# Designing a minibinder against a VOC family protein from Eubacteriales

The target is a VOC family protein from Eubacteriales, and the binder is a single chain of 90 residues, mostly helical. VOC proteins are typically metal-dependent enzymes or relatives of them.

Target sequence: MKQDSTIRGLAHIGVMTADMEASVAFYTNHLNFTCTHRQFLGETELAFLEVGNCIIELIARPDSSQVNQLKPGQVDHVALRVEDLDAEVERLEKDGITMFAPAKDAAIFAGGIRCVFFPGPSGERIELFQIN

Starting binder sequence: SLLERIARRAVDEVIAEARRAAEEEGDPRAAEAARFLEENRENFVKPLVQIAVWLGLGDAEGKSEEERELLLSFLKDQARRDVVGELGSV

Predicted structure:
């Protein structure tokens, strides 16, 4: 029943980039985006770009030889904003949906975030994203 | 089930690939991926099975050997994508 869910809308769309500087410049110069946050998280660089209610998370990660194959330009994931991530995970698991790993916390934005990923029915990557 | 065995094989083969890359090439990102998959092996196996079922590939016993190999290859690609996504995004 949708009344029990804390999913509130789109948080962002994660997009792989081969060249963070070029991508940030393209979106800001030609598409009226503003880069509102940019940060390294380990070896990954993230840039959050905003225009209106549209948020793109650009993801730049060094490629590796055989396992960590970066596919520039690909949409990596769709993130949904939630108010209570742990409650949503419990509800999804009761529905038979399994997360790829336990929910994790990350030190981005002032209060940090909590997130978790699971597959959609065609193998798409779906994220629940809680801003603390 | 046979589908679960194929999915587990896919995860284990990706782990082996990552271990070889880490050892032979000194790639610390491959080592990280291998550790992550080992720590979360069953959490990767179950979603892979679910994806296969959702895509109509769940009847592994009814597939030819060639079709099972294609399924294995698909699940390995999915596992590679998902471990990269887990390690590299929020």

The site poses a mixed chemical problem. One part is greasy and knobbly: the target's Phe100, Ala101, Pro102, Pro119 and Pro121 offer flat or bulky surface with little to hydrogen bond. Around it sit charges of both signs, with Glu43 on one side and Arg61, Lys104 and Arg125 elsewhere. Loops and strands also expose backbone groups, such as those of Thr98 and Gly123, that would like a polar partner. A binder has to bury the first kind of surface without leaving the other two unsatisfied.

The starting binder meets this with its second helix lying over the greasy patch, its third helix near Arg125, and its C-terminal Val90 reaching toward the target's His12 and His77. Structures and changes in binding alike come from computation, not from experiment. In what follows, the parent is the best design so far, and each variant is compared with it.

1. The first variant carries three substitutions on helix 2 of the binder: arginine 29 to lysine, alanine 33 to aspartate, and phenylalanine 44 to serine. In the parent, Arg29 forms a salt bridge with the target's Glu43 and packs against Pro62, Ala33 makes only slight contact with Val67 and Asn68, and Phe44 lies against Phe100. With these substitutions in place, the binder is predicted to underperform the parent, which stays as it was. Lys29 no longer pairs with Glu43 and sits near the like-charged Arg61. Asp33 does gain a salt bridge with Arg61, but Ser44 has little hold on Phe100. The lost salt bridge and lost aromatic surface probably cost more than the new pairing returns, though the three changes cannot be separated.

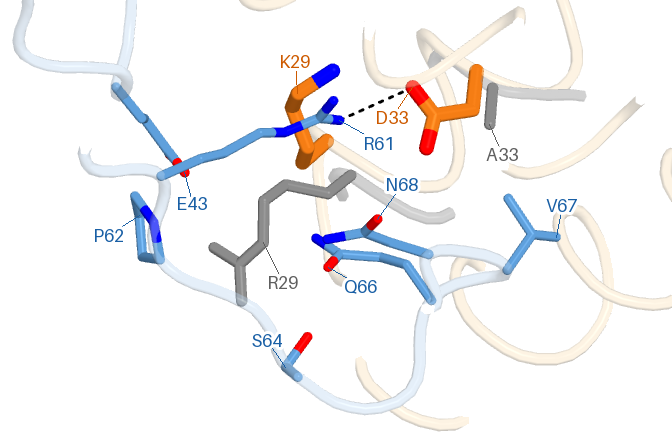
Close-up of arginine 29 to lysine and alanine 33 to aspartate near the target's Glu43, Arg61, Pro62 and Asn68, with old side chains in gray, new ones in orange and target residues in blue. Throughout, dashed lines are the polar contacts of just the one model drawn; a bond that most other predictions lack is treated as absent in the text.

2. The next variant combines isoleucine 51 to valine on helix 2 with valine 84 to alanine and glycine 88 to serine on helix 3. Ile51 packs against the target's Pro119 and Gly123, Val84 against Asn68, and Gly88 lies loosely near Thr44, Leu46, Ile59 and Arg61. After these substitutions, the binder likely binds tighter, by prediction, and all three are carried into the new parent. Val51 keeps both of its predecessor's contacts. Ala84 now packs on Leu70, and its backbone hydrogen bonds to Arg61, while Ser88 packs on Arg61. A smaller residue at 84 may let helix 3 sit closer to the target, but the gain belongs to the group.

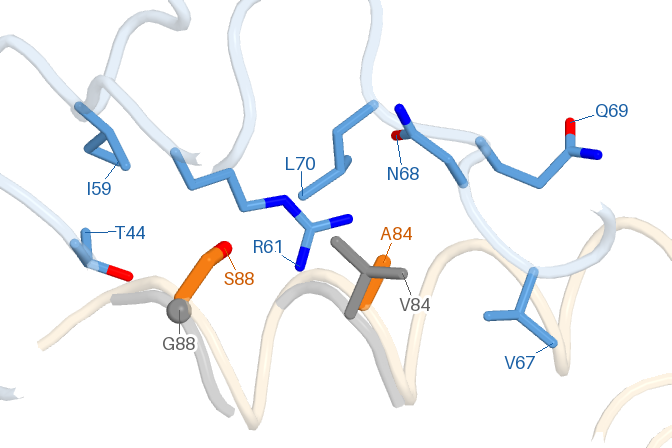
Close-up of valine 84 to alanine and glycine 88 to serine, with the target's Arg61, Asn68 and Leu70 among the residues drawn.

3. Two arginines come in together on helix 2: asparagine 43 to arginine and leucine 55 to arginine. Asn43 only grazes the target's stretch from Thr98 to Pro102, and Leu55 has equally light contact with Pro121 and Ser122. The computed verdict on this variant is stabilizing for binding, and both arginines join the parent. Arg43 now packs against Ala101 and Pro102, whereas Arg55 touches its neighbors no more than leucine did. The longer side chain at 43 probably covers surface that asparagine could not reach, although no variant tests it without Arg55.

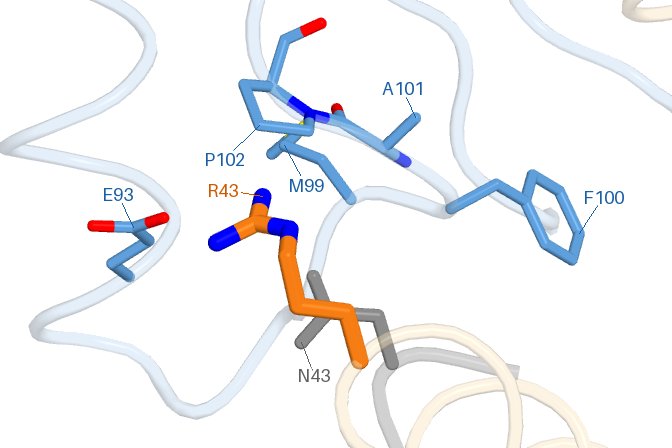
Close-up of asparagine 43 to arginine, with the target's Phe100, Ala101 and Pro102 among the residues drawn.

4. Here glutamate 25, at the end of helix 1, becomes valine, and asparagine 40 on helix 2 becomes aspartate. Glu25 brushes the target's Gln66, and Asn40 makes light contact with Phe100, Ala101 and Pro102. Swapping in this pair is predicted to leave a weaker binder of the target, so the parent is kept. Neither new residue holds a steady contact, and packing is also lost from Ala33 to Val67 and from Phe44 to Phe100. A charged aspartate facing a nonpolar patch is a plausible part of the problem, but the effect of Val25 is not isolated.

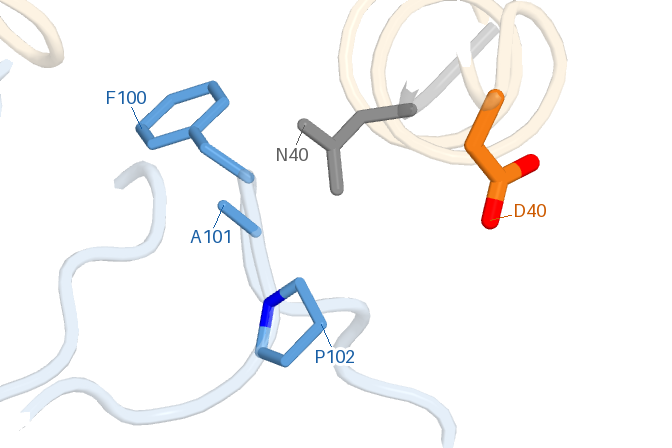
Close-up of asparagine 40 to aspartate beside the target's Phe100, Ala101 and Pro102.

5. A single substitution follows on helix 3, glutamate 86 to aspartate. Glu86 packs against the target's Phe100 and Phe117, and its backbone hydrogen bonds to Lys104. With aspartate in place, the binder is predicted to match the parent, and the substitution is not carried forward. The backbone bond survives and Asp86 adds a salt bridge with Lys104, but the packing on both phenylalanines goes. The new charge pairing probably offsets the contact lost by the shorter side chain.

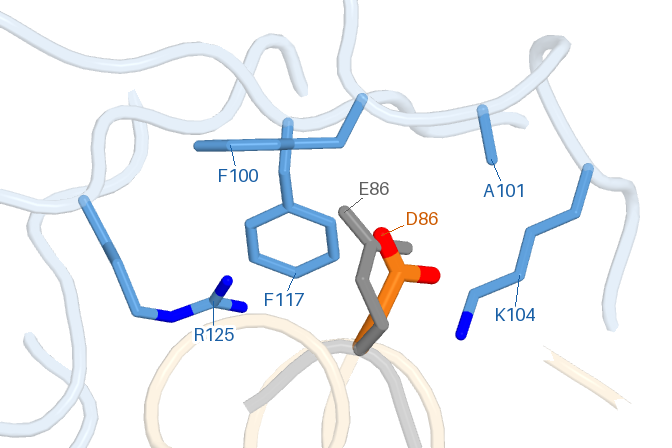
Close-up of glutamate 86 to aspartate, with the target's Phe100, Lys104 and Phe117 among the residues drawn.

6. This variant has glutamate 17 to lysine on helix 1, asparagine 40 to tyrosine on helix 2, and valine 83 to proline on helix 3. Glu17 only skims the target's Gln66, Asn40 lies lightly against Phe100 and its neighbors, and Val83 packs on Val67. After these changes, the binder likely binds more loosely, according to the prediction, and the parent stands. Lys17 packs on Gln66 and Tyr40 on Pro102, yet Pro83 loses its contact. Farther along helix 3, the hydrogen bonds from the Gln78 side chain to Gly123 and from the Gly85 backbone to Arg125 also disappear. Proline tends to disturb a helix, which may explain those losses, but the three substitutions were not tested apart.

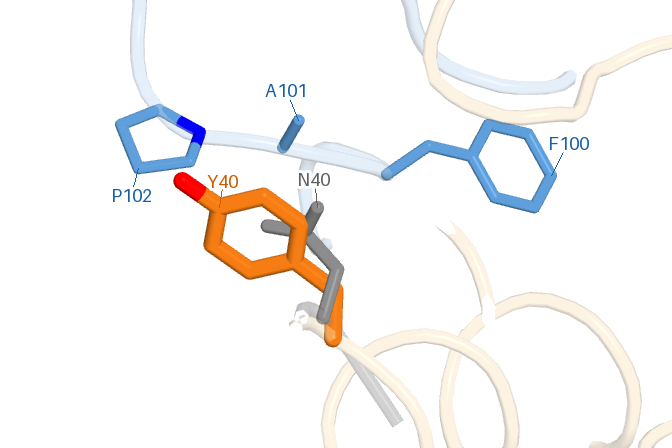
Close-up of asparagine 40 to tyrosine beside the target's Phe100, Ala101 and Pro102.

7. Two conservative-looking changes are made on helix 2: phenylalanine 36 to tyrosine and arginine 43 to lysine. Phe36 packs on the target's Ala101, and Arg43 on Ala101 and Pro102. The variant is predicted to be strongly destabilizing for binding, and the parent does not change. The model never settles on a clear placement for this binder, so there are no new contacts to interpret. Nothing here says which substitution is responsible, or why such modest changes should cost so much.

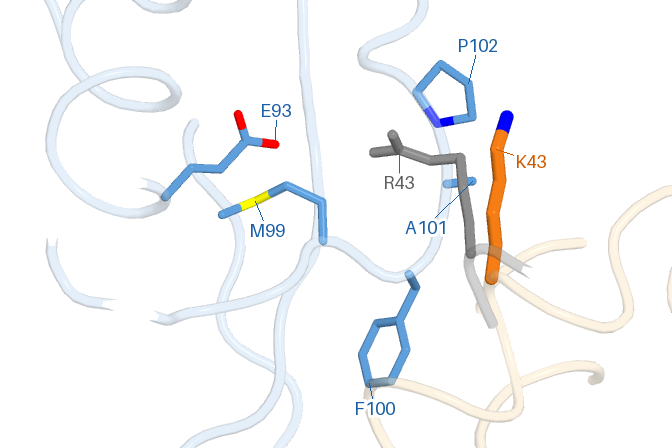
Close-up of arginine 43 to lysine, with the target's Met99, Phe100, Ala101 and Pro102 among the residues drawn.

8. Phenylalanine 44 to leucine, glutamine 78 to asparagine and alanine 84 to leucine are introduced together. Phe44 packs on the target's Phe100, the Gln78 side chain hydrogen bonds to the backbone of Gly123, and Ala84 packs on Asn68. Swapping in this trio is expected to leave a weaker binder of the target, and none of it is kept. Leu44 still packs on Phe100, and Leu84 reaches both Val67 and Asn68, but Asn78 is left with only slight contact at Gly123. The shorter side chain at 78 probably gives up a useful hydrogen bond, though the other two changes may matter as well.

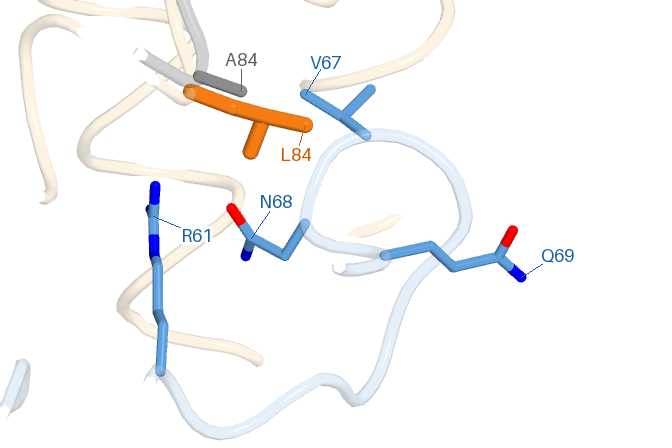
Close-up of alanine 84 to leucine beside the target's Arg61, Val67, Asn68 and Gln69.

9. Glutamate 25 changes alone, this time to arginine. In the parent it does little more than brush the target's Gln66. With arginine in place, the binder is predicted to match the parent, which is retained. Arg25 finds no lasting contact, and Ala33 loses its packing on Val67. Reversing the charge seems to matter little here, probably because this side chain has no firm partner on the target.

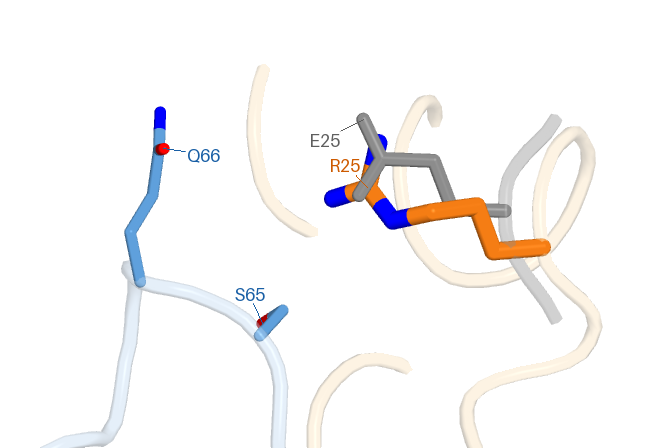
Close-up of glutamate 25 to arginine near the target's Ser65 and Gln66.

10. The substitutions are phenylalanine 44 to serine, arginine 55 to tryptophan and serine 88 to leucine. Phe44 packs on the target's Phe100, Arg55 lies lightly near Pro121 and Ser122, and Ser88 packs on Arg61. After this set, the binder likely binds much more loosely, by prediction, and the parent is unchanged. No clear binding arrangement emerges, so the contacts cannot explain the drop. Losing the aromatic ring at 44 is one plausible contributor among three.

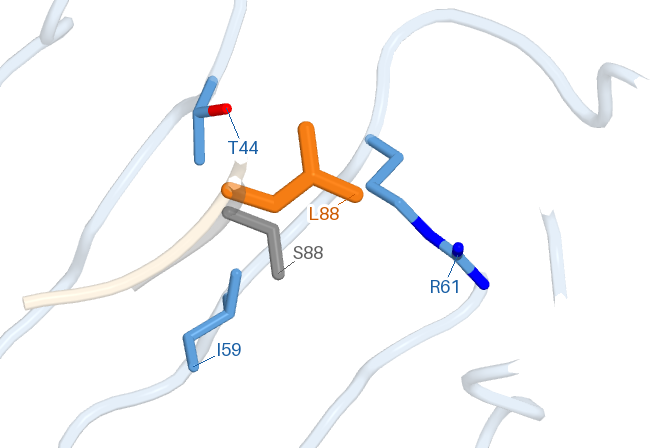
Close-up of serine 88 to leucine beside the target's Thr44, Ile59 and Arg61.

11. Around the turn between helices 1 and 2, alanine 21 becomes phenylalanine, aspartate 27 becomes asparagine, and proline 28 becomes serine. Ala21 packs on the target's Gln66, Asp27 lies loosely along Ser64, Ser65 and Gln66, and Pro28 has no steady contact. The variant is predicted to be neutral for binding, and the parent carries on without it. Phe21 still packs on Gln66, and the Asn27 side chain now hydrogen bonds to the backbone of Ser64, while the Gly85 backbone loses its bond to Arg125. That gain and loss may roughly cancel.

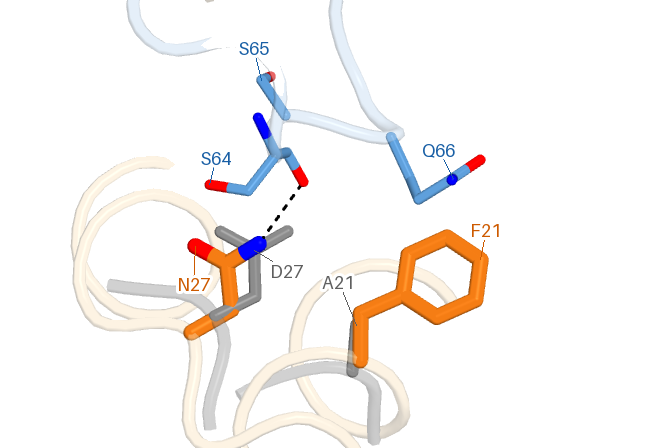
Close-up of aspartate 27 to asparagine and alanine 21 to phenylalanine near the target's Ser64, Ser65 and Gln66.

12. Arginine 81 on helix 3 is replaced by valine, with nothing else altered. Arg81 packs on the target's Leu70, and its side chain hydrogen bonds to the backbone of Gly123. Swapping in valine is predicted to leave an equally good binder of the target, and the parent keeps its arginine. Val81 still packs on Leu70 but cannot make the side-chain hydrogen bond. The nonpolar contact probably makes up for much of that loss.

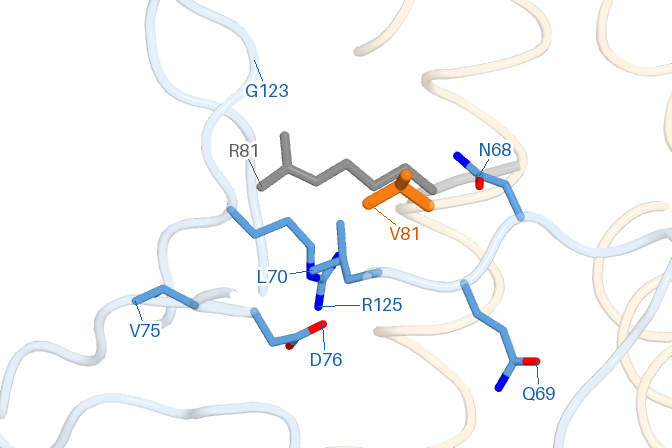
Close-up of arginine 81 to valine, with the target's Leu70, Gly123 and Arg125 among the residues drawn.

13. Alanine 30 to arginine, phenylalanine 44 to leucine and aspartate 82 to leucine come together. Ala30 has no steady contact and Phe44 packs on the target's Phe100. Asp82 packs on Phe100 too, and it forms a salt bridge and a backbone hydrogen bond with Arg125. With these substitutions in place, the binder is predicted to underperform the parent by a wide margin, and the parent remains. Arg30 grazes Ser64, Ser65 and Gln66, and Leu44 stays on Phe100. Leu82 packs on Phe100 and Arg125 but cannot pair with the arginine's charge. That missing salt bridge is a likely contributor, though not an isolated one.

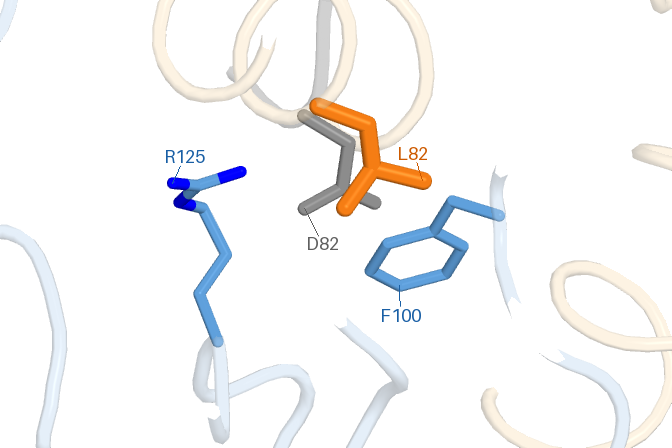
Close-up of aspartate 82 to leucine beside the target's Phe100 and Arg125.

14. This variant joins glutamate 25 to threonine, alanine 33 to tyrosine and arginine 81 to leucine. Glu25 barely meets the target's Gln66, Ala33 packs on Val67, and Arg81 packs on Leu70 while its side chain hydrogen bonds to the Gly123 backbone. After these changes, the binder likely binds far more loosely, as modelled, and the parent is kept. Thr25 makes no steady contact, Tyr33 packs on Val67 and Asn68, and Leu81 shifts to Gln69. Glu86 also loses its packing on Phe100 and Phe117. The bulky Tyr33 may push the helices out of place, but the contacts do not settle the matter.

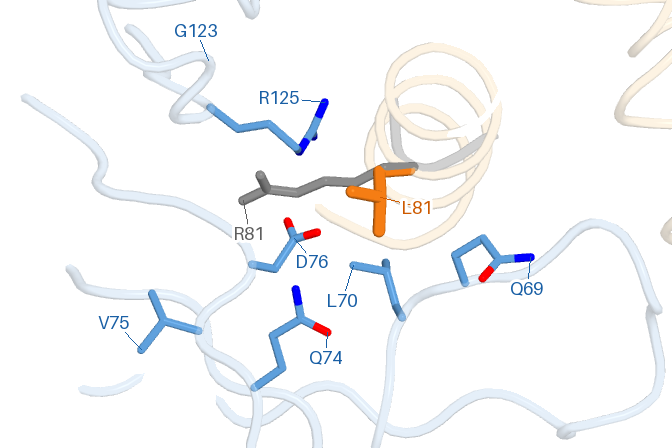
Close-up of arginine 81 to leucine, with the target's Gln69, Leu70, Gly123 and Arg125 among the residues drawn.

15. Proline 47, in the middle of helix 2, is changed to asparagine. Pro47 packs against the target's Thr98, Phe100 and Pro119. The computed verdict is strongly stabilizing for binding, and asparagine 47 enters the new parent. Asn47 keeps all of that packing, and its side chain adds a hydrogen bond to the backbone of Thr98. Nearby, Arg43 now packs on Thr98 and Asn40 on Ala101. Because this substitution stands alone, the gain can be credited to it, and the added polar contact is probably part of the reason.

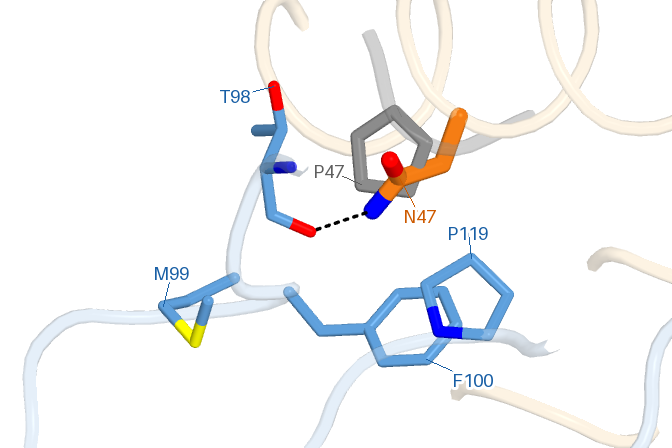
Close-up of proline 47 to asparagine beside the target's Thr98, Met99, Phe100 and Pro119.

16. The same position is altered again, asparagine 47 to glutamine. Asn47 packs on the target's Thr98, Phe100 and Pro119, and its side chain hydrogen bonds to the Thr98 backbone. Swapping in glutamine is predicted to leave a much weaker binder of the target, so asparagine stays in the parent. Gln47 shows the same packing and the same hydrogen bond, so the contacts do not explain the drop. The longer side chain may simply fit less well in this space.

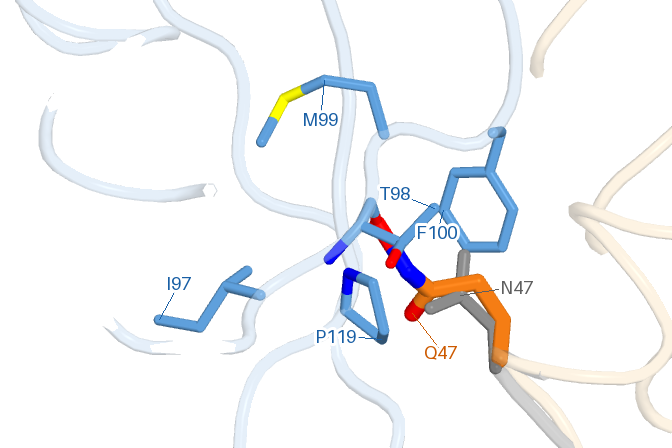
Close-up of asparagine 47 to glutamine, with the target's Thr98, Phe100 and Pro119 among the residues drawn.

17. The last variant pairs arginine 43 to isoleucine with glycine 85 to glutamine. Arg43 packs along the target's Thr98, Phe100, Ala101 and Pro102, and its side chain hydrogen bonds to the Met99 backbone. Gly85 hydrogen bonds to Arg125 through its own backbone. With both substitutions in place, the binder is predicted to underperform the parent by a large margin, and the parent holds. The model gives no dependable placement, so new contacts cannot be read. Isoleucine cannot make the side-chain hydrogen bond of Arg43, a plausible part of the loss, but Gln85 may be equally to blame.

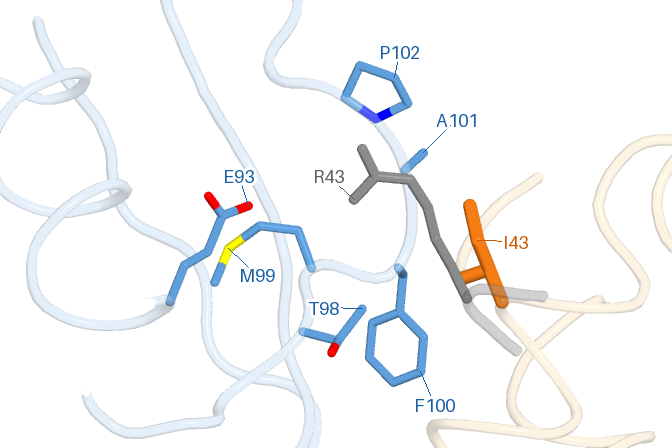
Close-up of arginine 43 to isoleucine, with the target's Thr98, Met99, Phe100, Ala101 and Pro102 among the residues drawn.

The overall best design is therefore the parent that came out of variant 15. It differs from the start by valine 51, alanine 84, serine 88, arginine 43, arginine 55 and asparagine 47, and it is predicted to bind far better.

Final binder sequence: SLLERIARRAVDEVIAEARRAAEEEGDPRAAEAARFLEENRERFVKNLVQVAVWRGLGDAEGKSEEERELLLSFLKDQARRDVAGELSSV

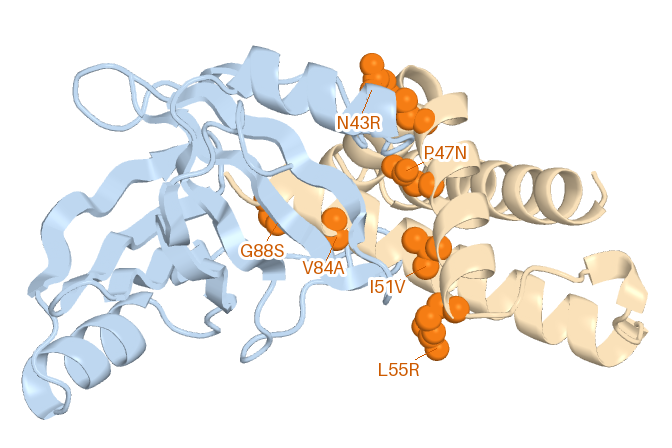
The whole final complex, with the target in pale blue, the binder in pale orange, and the side chains that differ from the start shown as orange spheres.

What this target wants, as far as the predictions go, is a helix that buries the greasy patch around Phe100 while also serving the polar backbone beside it. Position 47 of the binder is the clearest case. The predictions favor asparagine over both proline and glutamine, each tested singly, so a compact polar side chain suits it best, and a hydrogen bond to Thr98 is not enough on its own. At 43, arginine arrives in a favorable pair, while lysine and isoleucine appear only in variants that fall far behind. Keeping arginine is sensible, though none of those tests isolates it.

Phe44 is best left as an aromatic residue facing Phe100, since every variant with serine or leucine there is predicted to be weaker, always alongside other changes. Asn40 deserves similar caution: aspartate and tyrosine both appear in weaker combinations.

On helix 3, an acid at 82 suits Arg125, and leucine there coincides with a large predicted loss. Glutamate and aspartate serve about equally at 86. Position 81 accepts valine in place of arginine, while leucine has been seen only in a poor combination. Small residues at 84 and 88 belong to a favorable set, and leucine at either appears only in weaker ones. Position 25 tolerates arginine and seems to offer little to gain. At 29, arginine matches Glu43, and the one variant with lysine is weaker.

Val90, never altered here, fills a pocket lined by Leu41, Ile108 and Cys115, while its backbone hydrogen bonds to His12 and His77, so it is a reasonable anchor to preserve. What the predictions advise against is trimming the aromatic contact at 44, removing the charge that faces Arg125, or assuming that a similar side chain will do the same job.